The target is a DUF4298 domain-containing protein from Streptococcus, possibly just one domain of it.

Target sequence: MREKRIQEMETAFQQQEALMRQVESLLDQLETSQLIFQELLAYYQSPQFLSDMEWADRQESLPFPCGILSQDGFYNFLLERQEVGKSLAEIGKEWSR

Starting antibody Fv, with heavy (HC) and light (LC) chains each numbered sequentially: VH: EVQLVESGGGLVQPGGSLRLSCAASGFTFSSYFMSWVRQAPGKGLEWVSVISTRGRAHYADSVKGRFTISRHNSKNTLYLQMNSLRAEDTAVYYCARFSPSRSVWGQGTTVTVSS VL: DIVMTQSPSFLSASVGDRVTITCRASQGIYHFLAWYQQKPGKAPKLLIYAASRLQSGVPSRFSGSGSGTEFTLTISSLQPEDFATYYCQQNEPTTPKTFGQGTKLEIK

Folding the sequences together gives this model.
């Protein structure tokens, strides 16, 4: 009883510690990528994006990937990113109690 | 082929309840935000509700507190639970997947709220 | 929520006419504006997305312009099949997708 309880709680503690290290690593990556994301968003919202998309539509093929110019790909990404942001805010409130 | 098919409309008395369903096919349903839009007879399109891929819901003020949007991703089905129905809720209800260039609409299901 | 205001609400025109419908957003929505055509008993049909881009299969007599808060749908030479109700819709990623009140276009 006592020994099993301690072993179960130690396992749970180790899982929480591993999760914390993963979260800290992801927070560093999010901070580092923030300026890159803002540049990408500004491009997507700009007339230059529309011009580039029209240009790409006139090409028979391109020698490079241009998935950012897809009509819905980045739009759907933005929707999902906002949802992840809401979830992070909720978790952040819980963790800060 | 991407399809949305609504069902569950009908005649209901004021104060009653009704549950609409929308069966989705031809796309990965769990990867898209889904919406309900309604149109009263002779009137324009009115956004009603949206649900995220994770189930977070948002509502128009006119239905907030009375309607509940939900989804069952493994069944490819969107729902709208409508409670405390009023005459002004009478409309054709459309299920929709909005995107900048590939929005998809169902054919609509009619809800009539009348004594 | 972003309020979309369409004008006119009703328009009477003849085949061959050029018609213009306007849509105003209560706040800036960049180019996230769609135009829909709806005929009685049918679901809305997408005509224009990203304010100015023509949807595949839509005739070139339809065009869209504008950005920010002011948008215009133009039909350069009205055809019999164009008599319908037209809606603008904002689809800015971070907001509920709201519609203008509609413009009913009828034959004179």

All structures and effects described here come from computation, and none was measured in an experiment.

The first variant has lysine in place of HC Ser101 and valine in place of LC Ala50, and predicted affinity is about level with the start. Lysine gives up serine's hydrogen bonds to the target's Gln71 and Asp72 but reaches target Asp57 for a salt bridge. Valine rests against target Leu50, which alanine only grazes. The gains and losses may cancel, and the starting design remains the running best.

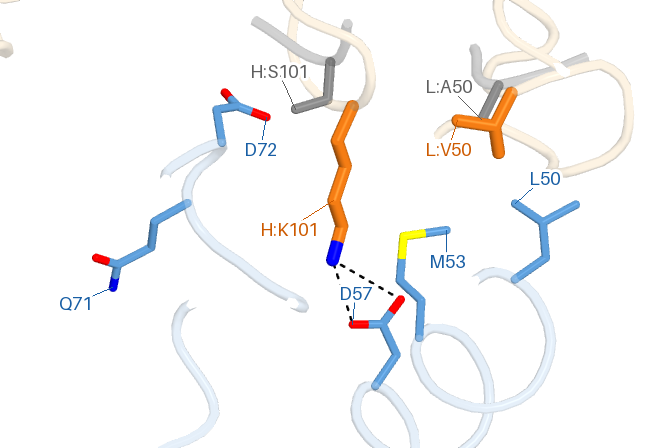
HC Lys101 and LC Val50 near target Leu50, Asp57, Gln71 and Asp72, with old side chains gray, new ones orange and target residues blue. These views use one predicted model apiece and draw its polar contacts as dashes; the text counts only contacts that most of the models share.

Asparagine in place of HC Arg102, with tryptophan in place of LC Arg53, is predicted to be harmless but no improvement. The HC salt bridge to target Asp72 disappears, as do the LC bridges to target Glu54 and Asp57. Tryptophan lies against target Met53 and Glu54, where its broad ring may make up for the lost charge pairing.

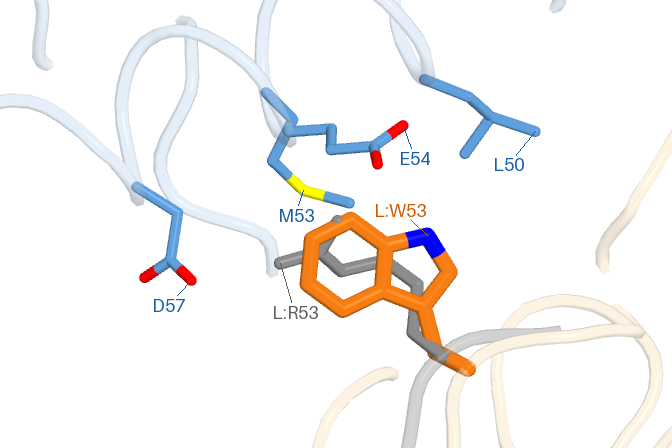
LC Trp53 beside target Leu50, Met53, Glu54 and Asp57.

With leucine in place of both HC Ser52 and LC Phe32, predicted affinity falls. The variant cannot be placed reliably on the target, so only the old contacts offer clues. Serine donates a hydrogen bond to target Glu83, which leucine's side chain cannot do, and phenylalanine sits against the rings of target Tyr44 and Tyr75. Either loss could be responsible.

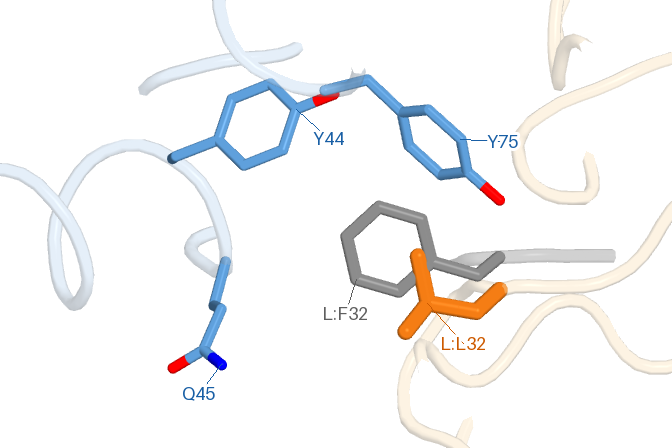
LC Leu32 overlaid on the earlier pose, with target Tyr44, Gln45 and Tyr75.

Isoleucine in place of LC Pro96 leaves predicted affinity essentially unchanged. Neither residue makes lasting contact with the target. Nearby, the backbone of LC Thr94 loses its hydrogen bond to target Gln82, at no evident cost.

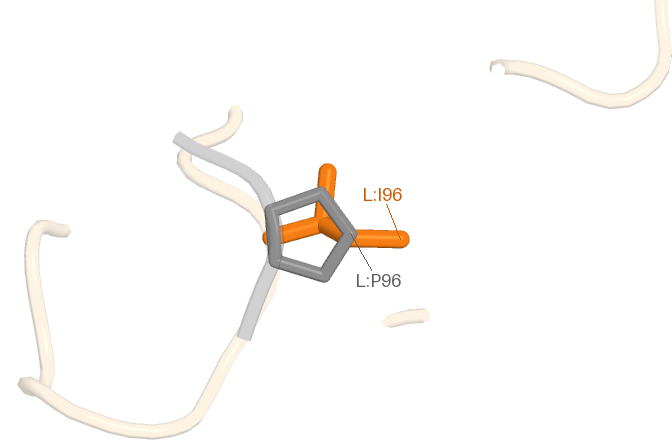
LC Ile96, with no target residue close enough to draw.

A variant with phenylalanine in place of HC Arg56 and arginine in place of LC Tyr30 is inferior by the score, and its position on the target is uncertain. HC Arg56 forms salt bridges with target Glu83 and Glu90, which an uncharged ring cannot reproduce. LC Tyr30 leans on target Gln45. Removing a positive charge from an acidic patch is a plausible cause, but the two substitutions cannot be separated.

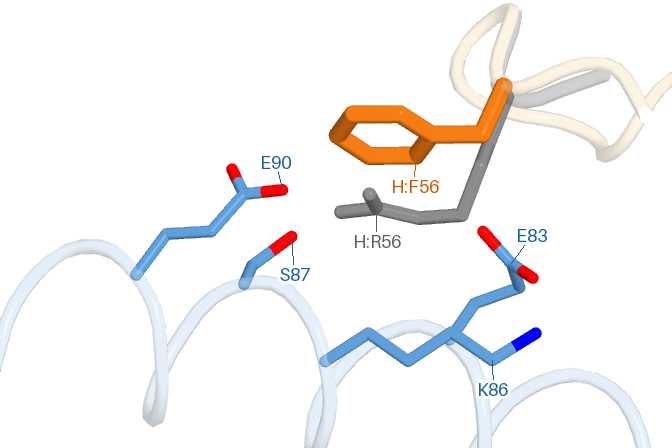
HC Phe56 overlaid on the earlier pose, with target Glu83, Lys86, Ser87 and Glu90.

Asparagine in place of LC Tyr30 has a neutral predicted effect. The smaller amide still meets target Gln45, so this contact does not seem to need a ring. Elsewhere, HC His58 picks up a hydrogen bond to target Glu83, without a net benefit.

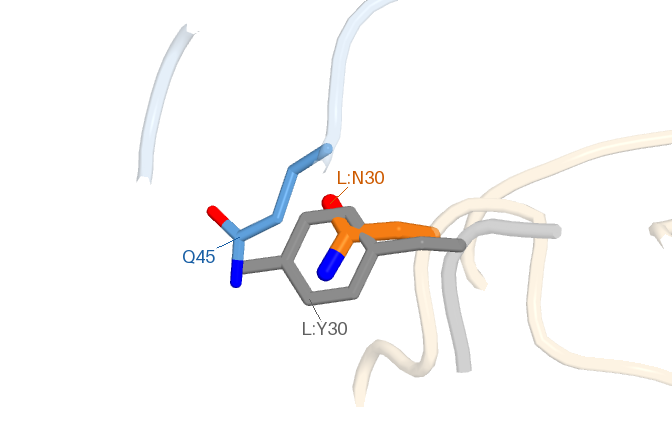
LC Asn30 next to target Gln45.

With serine in place of HC Thr53, predicted affinity holds steady. Both residues carry a hydroxyl and both hydrogen-bond to target Glu80, suggesting that threonine's methyl group adds little.

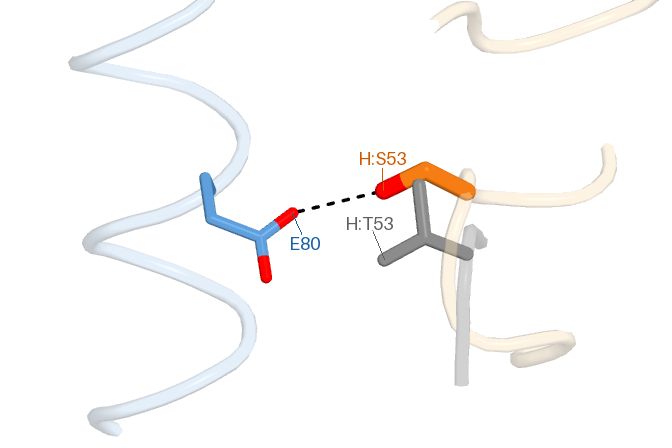
HC Ser53 next to target Glu80.

For leucine in place of HC Phe33 together with tyrosine in place of LC Arg53, the predicted effect is negative, and no dependable pose emerges. HC Phe33 normally covers the hydrophobic target Leu79, while LC Arg53 pairs with target Glu54 and Asp57. Since tryptophan was tolerated at LC 53, suspicion leans toward the loss of the HC ring, though this is unproven.

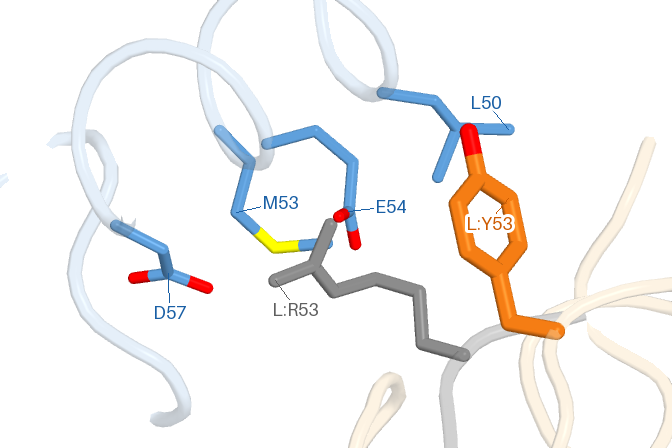
LC Tyr53 with target Leu50, Met53, Glu54 and Asp57.

Asparagine in place of HC Ser52, combined with glycine in place of HC Arg102, is predicted to be harmful and leaves the binding arrangement unresolved. The original side chains engage target Glu83 and Asp72, respectively. Arginine has already been replaced without penalty, whereas both variants that enlarge HC Ser52 fare worse. Space beside target Glu83 may be tight, although glycine could also loosen CDR-H3, the third HC binding loop.

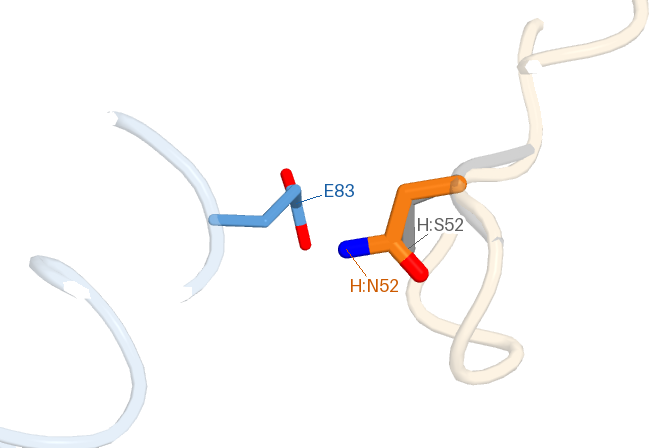
HC Asn52 overlaid on the earlier pose, with target Glu83.

With aspartate in place of HC His58 and leucine in place of HC Pro100, predicted affinity rises. Neither residue at HC 58 holds on to the target. Proline lies against target Asp72 and Tyr75, while leucine reaches Phe49 and keeps Tyr75, an aromatic patch well suited to a hydrophobic side chain. HC Arg54 also gains a salt bridge to target Glu80. The new packing is a likely contributor, and both substitutions carry forward in the new running best.

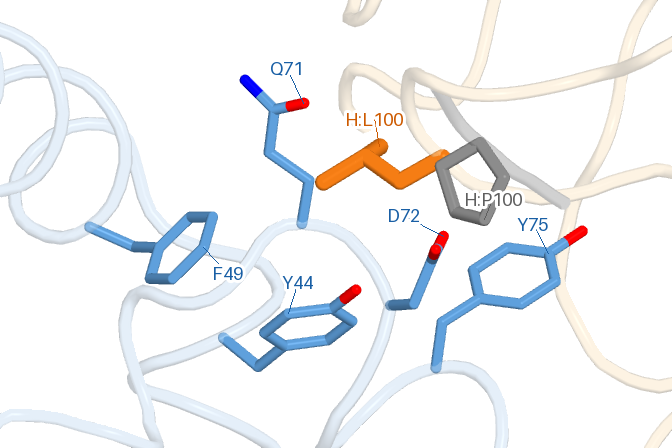
HC Leu100 among target Tyr44, Phe49, Gln71, Asp72 and Tyr75.

Valine in place of HC Leu100, with tyrosine in place of LC Glu92, gives lower predicted affinity than the running best. The shorter valine keeps target Tyr75 but no longer reaches Phe49. Tyrosine adds a hydrogen bond to target Gln45, which glutamate hardly touches. Elsewhere, HC Asp58 gains a salt bridge to target Lys86, and HC Ser52 loses its bond to target Glu83. The decline fits a need for reach at HC 100, without isolating it.

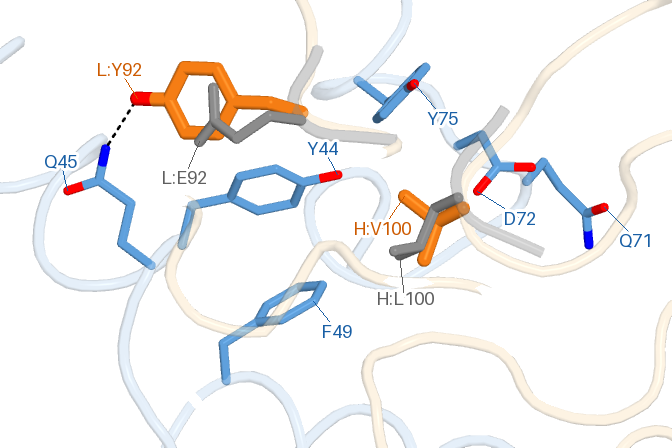
HC Val100 and LC Tyr92 with target Tyr44, Gln45, Phe49, Gln71, Asp72 and Tyr75.

With methionine in place of HC Phe98 and arginine in place of LC Tyr30, predicted affinity falls sharply, and the model settles on no trustworthy pose. HC Phe98 only brushes target Tyr75, so direct contact hardly explains the drop; its ring may support the loop instead. Arginine at LC 30, where tyrosine meets target Gln45, has now appeared in two inferior variants and is also suspect.

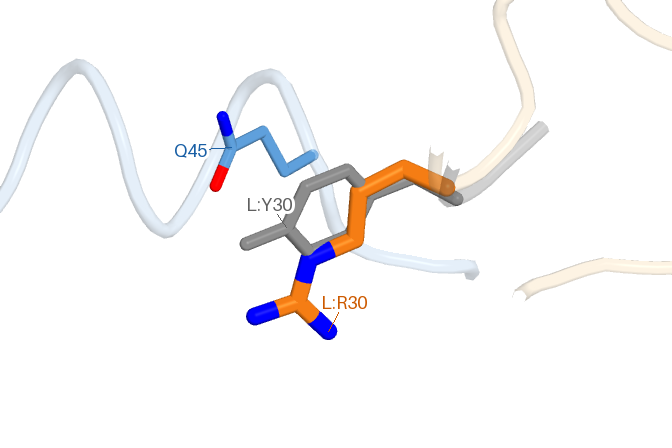
LC Arg30 with target Gln45.

Histidine in place of HC Asp58 and methionine in place of HC Leu100 together score about the same as the running best. Methionine retains target Phe49 and Tyr75 and extends to Met53, while histidine has no stable target contact. Because the starting histidine is back without a penalty, the earlier gain probably owes more to a long hydrophobic residue at HC 100. Neither change is kept.

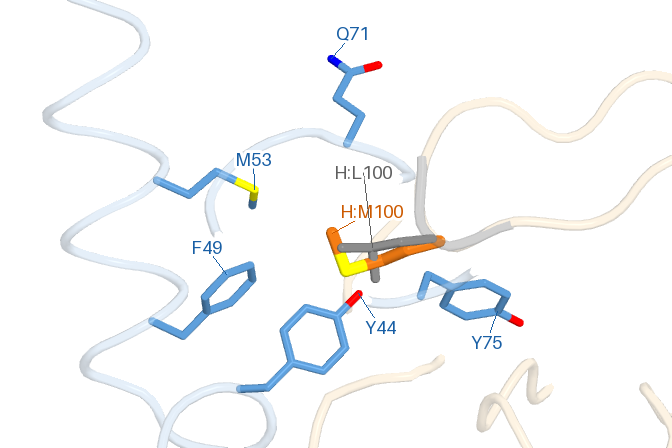
HC Met100 among target Tyr44, Phe49, Met53, Gln71 and Tyr75.

Glycine in place of HC Ser99 is predicted to be helpful. Serine's hydrogen bond to target Asp72 is lost, glycine merely skims Asp72 and Tyr75, and HC Arg102 loses a bond to target Gln71. These losses do not explain the gain. Glycine's backbone freedom may let CDR-H3 settle more comfortably, and this variant becomes the running best.

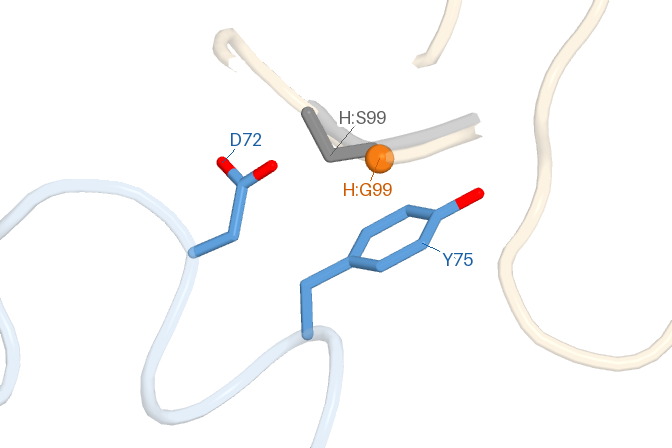
HC Gly99 near target Asp72 and Tyr75.

Glutamate in place of HC Arg102 barely moves predicted affinity and is not kept. Arginine's packing against target Gln71 and Asp72 gives way to a negative charge near Asp72, which would normally be unfavorable. The backbone hydrogen bond to Asp72 survives, however, so the main chain may matter more here than the side chain.

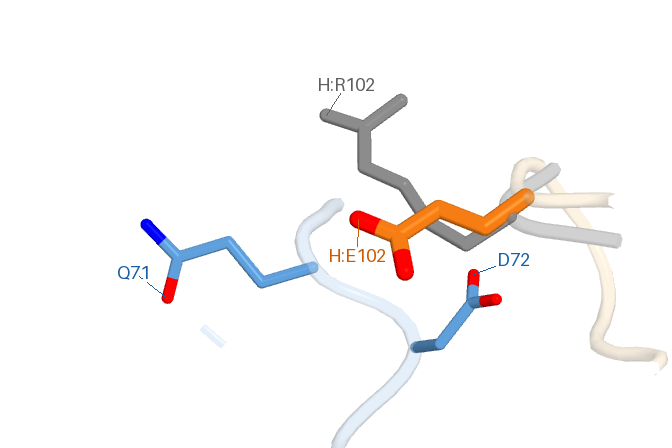
HC Glu102 beside target Gln71 and Asp72.

The variant with proline in place of LC Thr95 and isoleucine in place of LC Pro96 is superior by the score. Neither original residue touches the target consistently, nor does isoleucine, and proline only skirts target Leu79, Gln82 and Lys86. However, LC Asn91 and the backbone of LC Glu92 gain hydrogen bonds to target Tyr75, suggesting a better-shaped CDR-L3 loop. Isoleucine alone was neutral in the starting design, so the gain may need the new proline or the pair. Both join the running best.

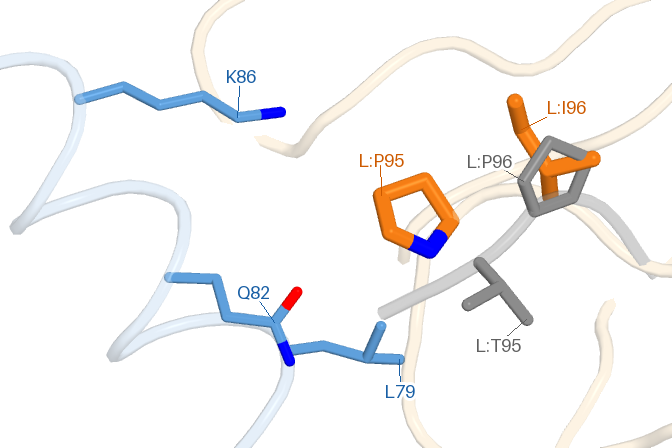
LC Pro95 and Ile96 with target Leu79, Gln82 and Lys86, and the old binder overlaid on the new pose.

With tryptophan in place of HC Leu100 and asparagine in place of LC Tyr30, the predicted effect is negative. Tryptophan keeps target Phe49 and Tyr75 and adds Gln71, and asparagine still meets target Gln45, but HC Tyr32 loses contact with target Asn76. As this asparagine was harmless earlier, the rigid, bulky tryptophan is the likelier cause, perhaps by nudging its neighbors out of position.

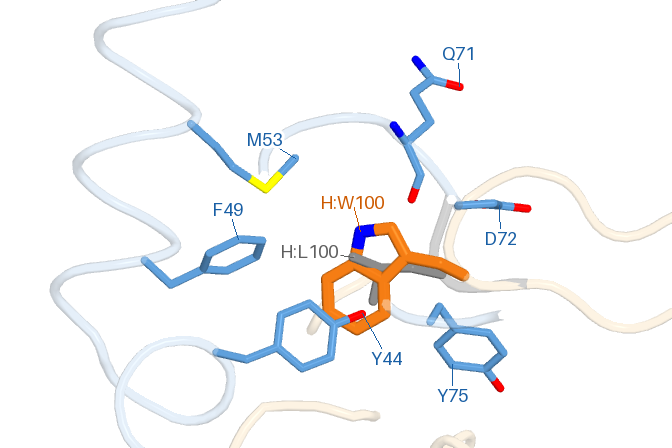
HC Trp100 among target Tyr44, Phe49, Met53, Gln71, Asp72 and Tyr75.

Tyrosine in place of LC Glu92, with asparagine in place of LC Thr94, leaves predicted affinity about where it was. Tyrosine hydrogen-bonds to target Gln45, and asparagine to target Gln82, which threonine scarcely contacts. In exchange, the recently gained bonds from LC 91 and 92 to target Tyr75 disappear, so the pair is an apparent trade and is not kept. Tolerance of this tyrosine also points toward HC Val100 as the earlier liability.

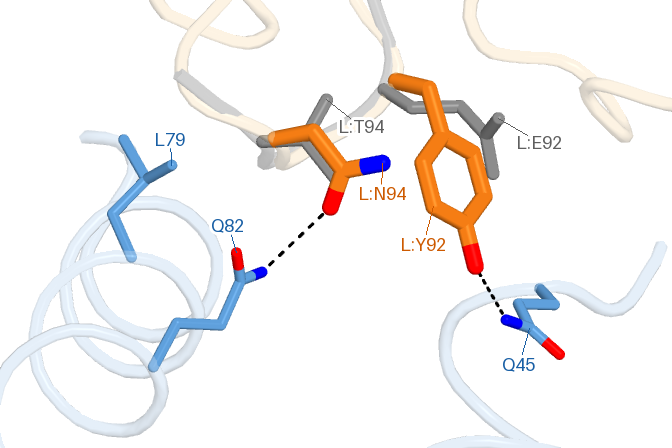
LC Tyr92 and Asn94 with target Gln45, Leu79 and Gln82.

The best design overall carries HC Asp58, Gly99 and Leu100 with LC Pro95 and Ile96. Its predicted affinity is far higher than that of the start, although the modelled interface is only moderately confident.

Final sequence: VH: EVQLVESGGGLVQPGGSLRLSCAASGFTFSSYFMSWVRQAPGKGLEWVSVISTRGRADYADSVKGRFTISRHNSKNTLYLQMNSLRAEDTAVYYCARFGLSRSVWGQGTTVTVSS VL: DIVMTQSPSFLSASVGDRVTITCRASQGIYHFLAWYQQKPGKAPKLLIYAASRLQSGVPSRFSGSGSGTEFTLTISSLQPEDFATYYCQQNEPTPIKTFGQGTKLEIK

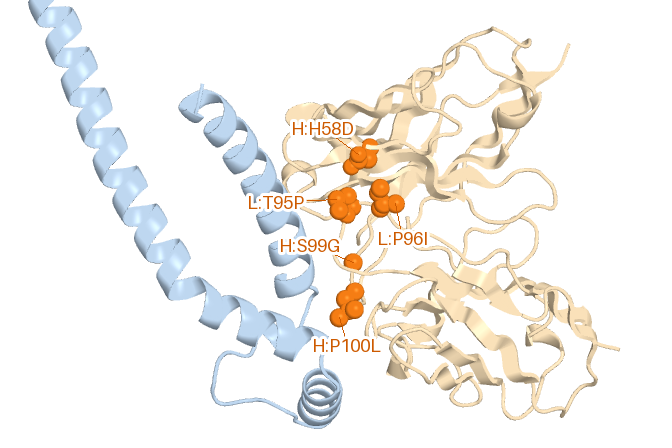
The whole final complex, with the target pale blue, the binder pale orange and side chains that differ from the start as orange spheres.

Against this target, the predictions favor a long, flexible hydrophobic residue at HC 100, leucine or methionine, spanning target Phe49 and Tyr75. They also favor glycine at HC 99 and proline followed by isoleucine at LC 95 and 96, probably for loop shape. The resulting CDR-H3 hydrogen-bonds to target Asp72 largely through its backbone, while CDR-L3 engages target Tyr75, Leu78 and Gln82.

Around that core, the best model meets the target's acidic Glu80, Glu83 and Glu90 with small hydroxyl residues at HC 52 and 53 and arginines at HC 54 and 56. Aromatic rings at HC 33 and LC 32 cover target Leu79 and Tyr44, respectively. HC 58, HC 102 and LC 53 appear more forgiving.

The predictions argue against shortening HC 100 to valine or enlarging it to tryptophan, against enlarging HC Ser52, and against arginine at LC 30. They also favor retaining HC Phe33, HC Arg56, HC Phe98 and LC Phe32. All of these cautions come from paired substitutions, so the responsibility of any single position remains an inference.